The target was a MarR family transcriptional regulator from Bacillaceae, possibly a single domain of the full protein.

Target sequence: MDRYFLSLTERLSLEEIEILNSLTSNEASNRFSARTKKEVQEESKLSEAKFRKILYRLEAMNFIEIVSGSKEHLMFVTEYGQNAIHTIYERRNA

Starting binder, a 73-residue miniprotein: SDREEFLARLQKLMDKIEALPDELSESQRIVVRNAERYIKDYRENPEDYDDPEIVSEQIGELEDLIDKIQEQQ

Modelled complex:
């Protein structure tokens, strides 16, 4: 696990962690199991503006992926996002 | 204009990226690639970036991520 990756996980907000955890728990981990942005936003109870900010940041870090060309704007957690969640929970339990 | 301002910020960001060493960690390379993709997309499709508050915010997030790579050099 590289140092840069660890620094990214350390700076995740609670809301970012909850989104990654929700996607991981629902097995939304590839293009075929992706969830709609609308569905994820409604579950998160975040404003549209804050949700958009969080998704952009998570996408820039490669913790989620937005399925391009999709009319429904689907999203899923990447292997990096799953590792970030596992790293955070390992630290809390250590 | 907002577009001229953003192009200037993105050029500075590209200059920072080009100044990074060739040897980056996997996570650093992925972030650099995502930043380069954003810059290219903005330059090629500026009409898709029509909300300057959102664009400024997006560029700011990329700047922060790249600056953090530089700090680890």

The site was largely helical, comprising the target's N-terminal stretch from Asp2 to Arg11, the segment from Arg52 to Asn62, and Tyr80. The binder faced it with its second and third helices. All structures and binding outcomes described here were computed rather than measured. Each design was compared with the parent sequence, the best one up to that point.

## Design 1: L65A and I69T

In the binder's third helix, Leu65 touched the target's Tyr4, Ala60 and Met61, and Ile69 lay against Tyr4. If L65A and I69T were made, binding would probably be compromised. No reliable pose emerged. Lost hydrophobic bulk was a plausible cause, though neither edit was tested alone.

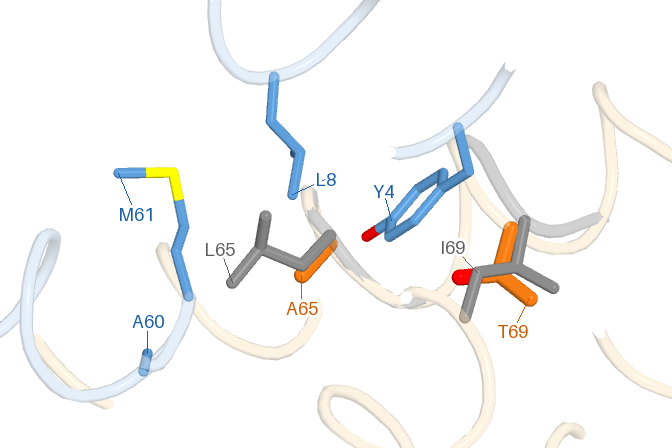
L65A and I69T overlaid on the parent pose near target Tyr4, Leu8, Ala60 and Met61, with old side chains gray, new ones orange and target residues blue. The close-ups each come from a single predicted structure, whose polar contacts are dashed; the discussion ignores those that don't recur across predictions.

## Design 2: I30A and Q58R

The binder's Ile30 rested on target Asn62 and Tyr80, while Gln58 contacted Tyr56. The I30A/Q58R variant was predicted to gain substantial affinity and became the parent sequence. Ala30 kept both neighbours, and Arg58 lay against Tyr56 while forming a salt bridge with target Glu59. That charge pairing probably helped, but the smaller alanine may also have contributed, as contacts shifted across the interface.

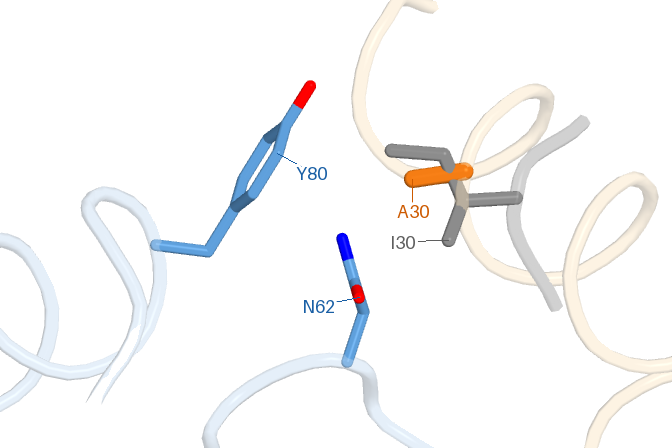
I30A beside target Asn62 and Tyr80.

## Design 3: E26D and E57Q

The binder's Glu26 hydrogen-bonded to target Tyr80, and Glu57 formed a salt bridge with target Arg52. Assuming the binder acquired E26D and E57Q, the modelled complex would be more stable, so both were carried forward. Asp26 only grazed the target, while Gln57 hydrogen-bonded to Arg52 and rested on Lys53. These contacts did not readily explain the gain.

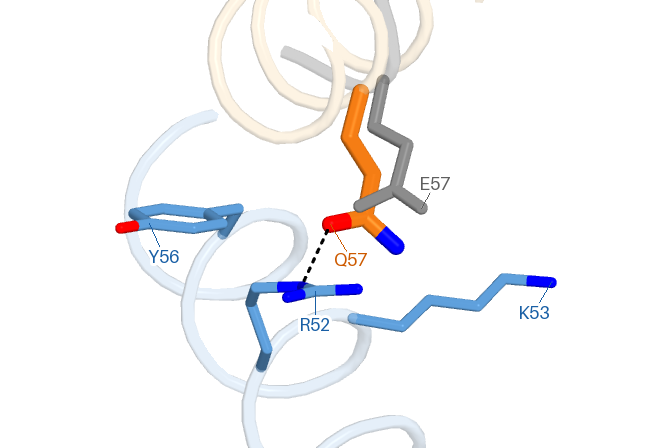
E57Q with target Arg52, Lys53 and Tyr56.

## Design 4: V31Q

Val31, in the binder's second helix, sat against target Tyr4 and Met61. With V31Q, binding would probably be severely compromised. The binder could not be placed with confidence, suggesting that a longer, polar side chain suited this hydrophobic patch poorly.

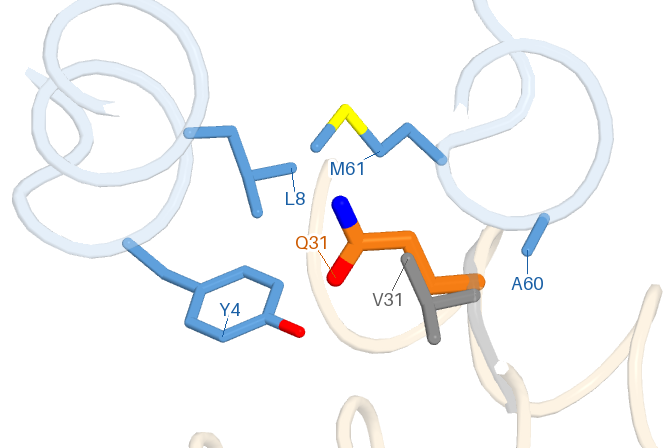
V31Q overlaid on the parent pose near target Tyr4, Leu8, Ala60 and Met61.

## Design 5: R58Y

The binder's Arg58 engaged target Tyr56 and Glu59. The R58Y variant lost predicted affinity. The new tyrosine touched both residues and Ala60, but this packing apparently could not replace the salt bridge.

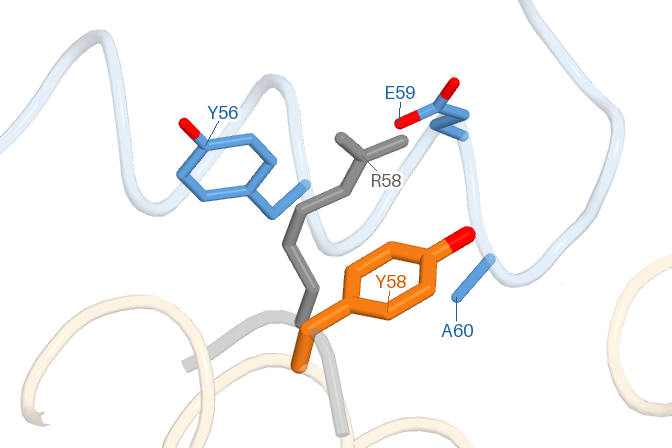
R58Y with target Tyr56, Glu59 and Ala60.

## Design 6: N34Y and L65M

The binder's Asn34 hydrogen-bonded to the backbone of target Glu59, and Leu65 met Tyr4, Ala60 and Met61. Given N34Y and L65M, the complex was expected to be much less stable. No dependable pose was found. Either a bulky ring at a polar contact or a more flexible replacement for leucine could have been responsible.

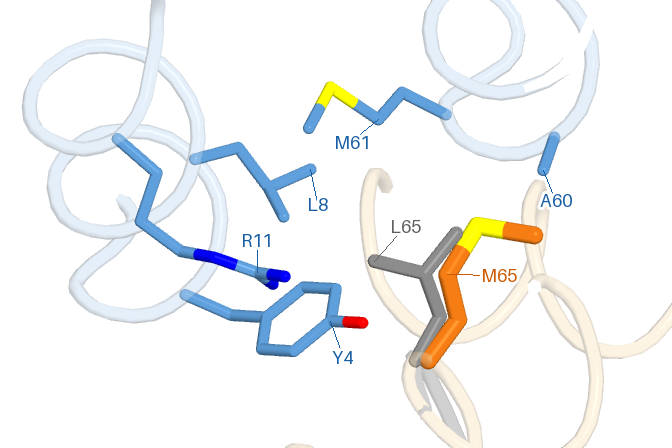
L65M overlaid on the parent pose near target Tyr4, Leu8, Arg11, Ala60 and Met61.

## Design 7: Q72N

Near the binder's C-terminus, Gln72 lay on target Tyr4 and hydrogen-bonded to Ser7. If Q72N were made, binding would probably be about the same, and the edit was not retained. The shorter asparagine scarcely reached the target, implying that these peripheral contacts mattered little.

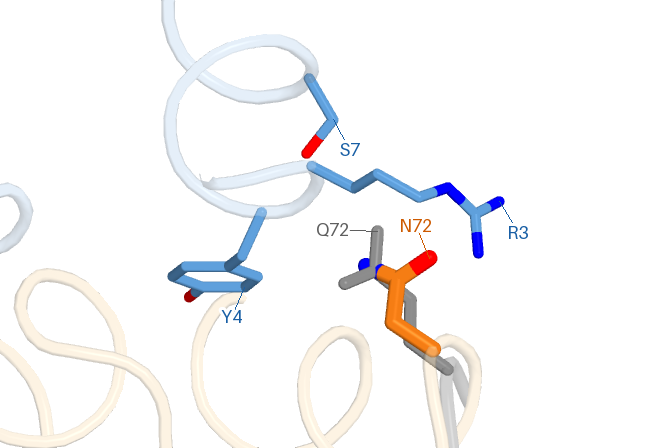
Q72N near target Arg3, Tyr4 and Ser7.

## Design 8: Q28V

The binder's Gln28 leaned on target Tyr4. The Q28V variant showed a large loss of computed affinity. Valine still touched Tyr4, but the binder's Val31 and Gln72 no longer did. The β-branched side chain may have disturbed how the helices settled around that ring.

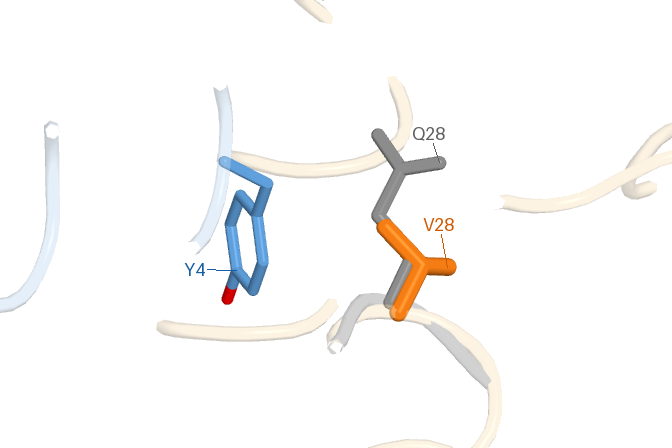
Q28V beside target Tyr4.

## Design 9: S27D

The binder's Ser27 hydrogen-bonded to target Asp2 and the backbone of Phe5. Assuming S27D, the modelled complex would be far less stable. Aspartate touched Phe5 and Tyr80, but lost the hydrogen bonds and brought a negative charge close to Asp2. Both effects likely contributed.

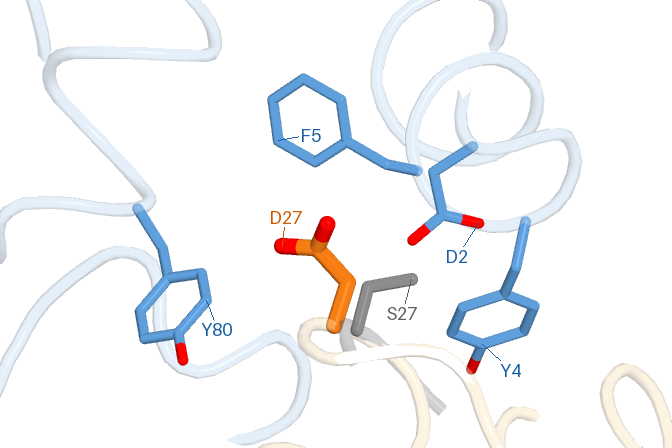
S27D with target Asp2, Tyr4, Phe5 and Tyr80.

## Design 10: V31Y

The binder's Val31 contacted target Tyr4 and Met61. If V31Y were introduced, predicted binding would be greatly impaired. Tyrosine additionally reached target Leu8, Asn62 and Tyr80 and hydrogen-bonded to the Met61 backbone. The wider contacts did not account for the loss, but together with V31Q the result suggested room for only a compact side chain.

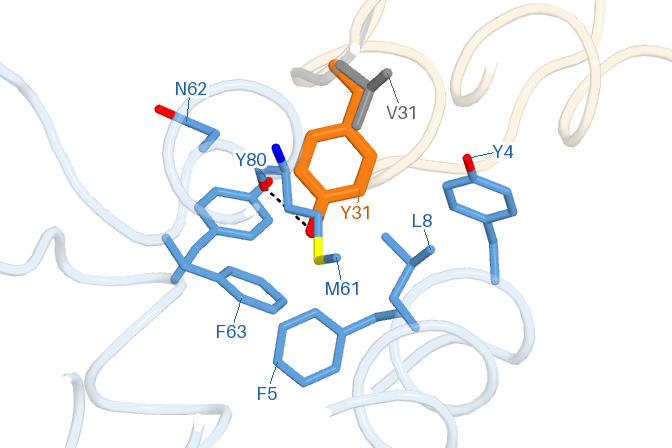
V31Y among target Tyr4, Phe5, Leu8, Met61, Asn62, Phe63 and Tyr80.

## Design 11: E61K

The binder's Glu61 lay against target Arg57. The E61K variant was predicted to lose considerable affinity. Its pose was uncertain, but repulsion between the lysine and the target's Arg57 and nearby Lys53 offered a likely explanation.

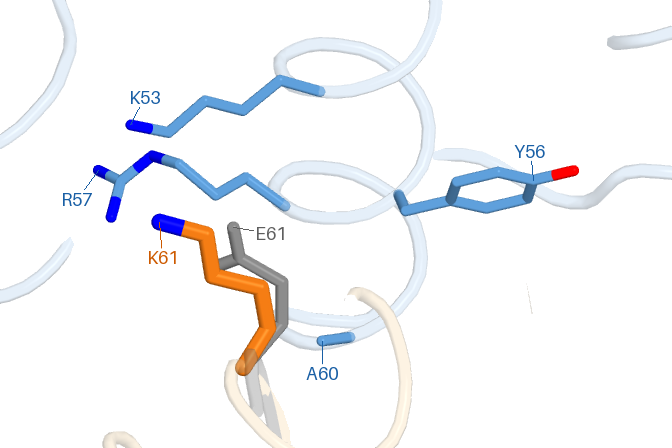
E61K overlaid on the parent pose near target Lys53, Tyr56, Arg57 and Ala60.

## Design 12: Q57R and R58M

The binder's Gln57 contacted target Arg52 and Lys53, while Arg58 met Tyr56 and Glu59. With Q57R and R58M, the complex was expected to be much less stable. The new arginine brought its charge close to Lys53, and methionine touched Tyr56, Glu59 and Ala60 without a salt bridge. Either electrostatic change could have been costly.

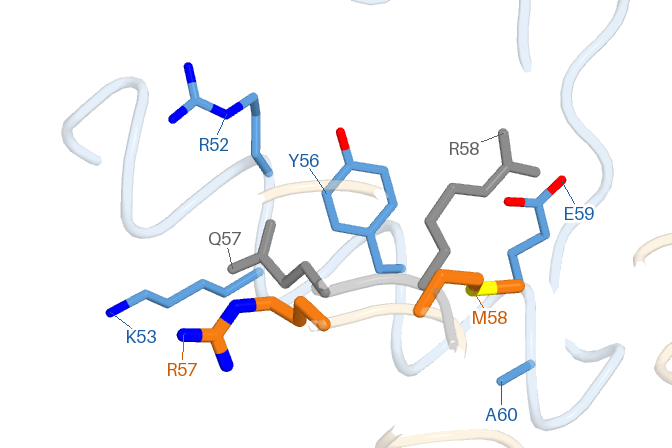
Q57R and R58M with target Arg52, Lys53, Tyr56, Glu59 and Ala60.

## Design 13: L62F

Leu62, in the binder's third helix, touched target Ala60. If L62F were made, binding would probably be improved, and this design became the parent sequence. Phenylalanine likewise touched only Ala60, while the binder's Ala30 lost contact with Tyr80. The ring may have filled the space over the small alanine more fully, although no new contact showed this.

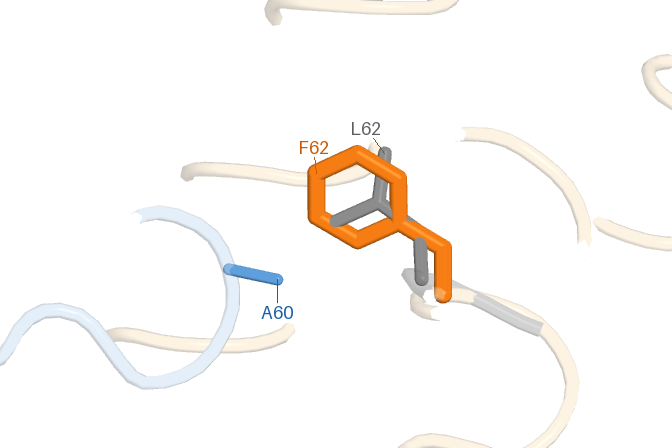
L62F beside target Ala60.

## Design 14: R58A

The binder's Arg58 still lay on target Tyr56 and paired with Glu59. The R58A variant lost predicted affinity. Alanine made no persistent contact with the target, supporting the inference that arginine's reach and charge were useful here.

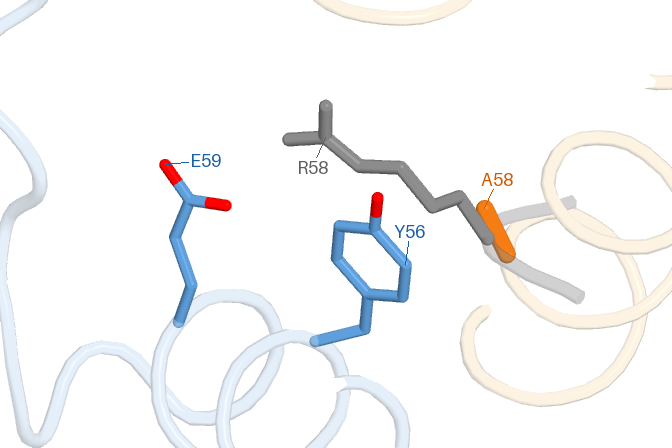
R58A near target Tyr56 and Glu59.

## Design 15: N34Q and K68I

The binder's Asn34 hydrogen-bonded to target Asn62 and the Glu59 backbone, and Lys68 touched Arg11. Assuming N34Q and K68I, the modelled complex would be about as stable as before, so neither was kept. Gln34 retained only the bond to Asn62, while Ile68 added contact with Tyr4. A loss and a gain may have cancelled, or both may have been minor.

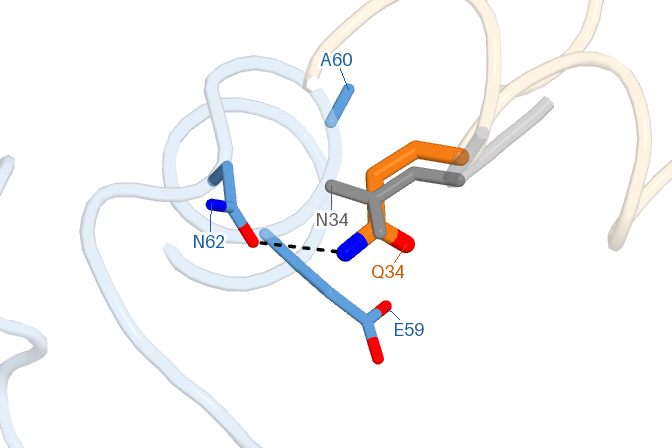
N34Q with target Glu59, Ala60 and Asn62.

## Design 16: I54M and Q72M

The binder's Ile54 rested on target Arg52 and Tyr56, and Gln72 on Tyr4. With I54M and Q72M, binding would probably be little changed, and the parent sequence stood. Both methionines preserved those contacts, and Met72 also reached target Arg3. These edge positions appeared tolerant.

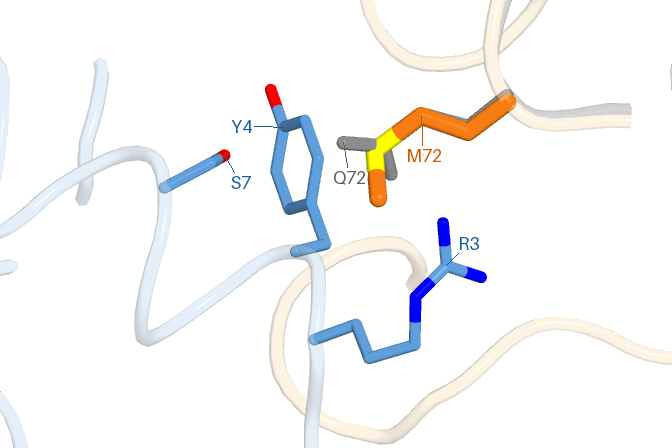
Q72M with target Arg3, Tyr4 and Ser7.

## Design 17: R58F and E61M

The binder's Arg58 and Glu61 formed salt bridges with target Glu59 and Arg57, respectively. The R58F/E61M variant suffered a large loss of predicted affinity. Phenylalanine lay on target Tyr56, and methionine on Lys53, Tyr56 and Arg57. Both salt bridges were gone, and hydrophobic packing apparently did not compensate.

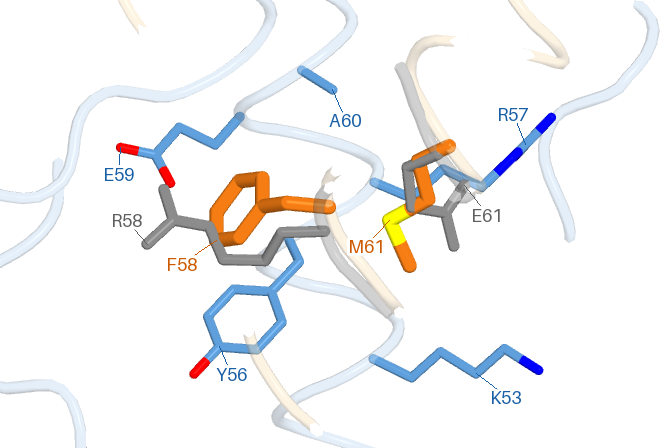
R58F and E61M with target Lys53, Tyr56, Arg57, Glu59 and Ala60.

## The final design and the target's preferences

The best design overall was design 13, carrying E26D, I30A, E57Q, Q58R and L62F. It had a confidently modelled interface and was predicted to bind far better than the starting sequence.

Final sequence: SDREEFLARLQKLMDKIEALPDELSDSQRAVVRNAERYIKDYRENPEDYDDPEIVSQRIGEFEDLIDKIQEQQ

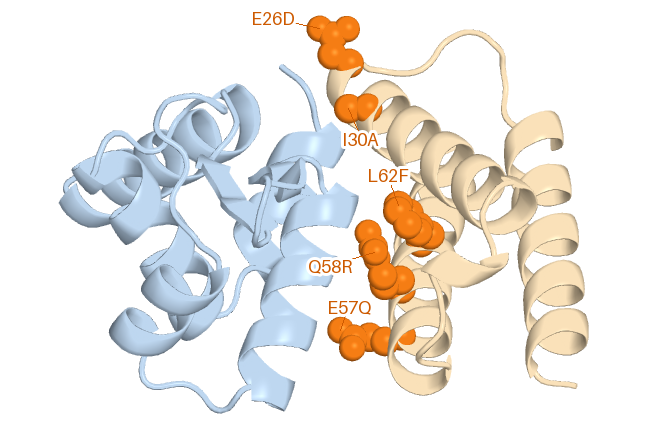
The final complex, with the target pale blue, the binder pale orange and side chains that differ from the start as orange spheres.

The predictions favoured a closely fitted hydrophobic centre. Compact Val31 and Leu65 on the binder covered target Tyr4 and Met61, flanked by Gln28 and Ile69, while aromatic Phe62 covered Ala60. Around this centre, they favoured matched polar groups: binder Ser27 for target Asp2, Arg58 for Glu59, Glu61 for Arg57, and an amide at position 34 for Asn62. Binder Ala30 and Gln57 each arrived in a beneficial pair of edits, whereas positions 54, 68 and 72 tolerated the replacements tried.

The predictions argued against large or polar residues at binder position 31, valine at 28, and shrinking 65 and 69 together. They also disfavoured an acid facing target Asp2, positive charge facing Lys53 or Arg57, and exchanging the salt bridges for hydrophobic contact.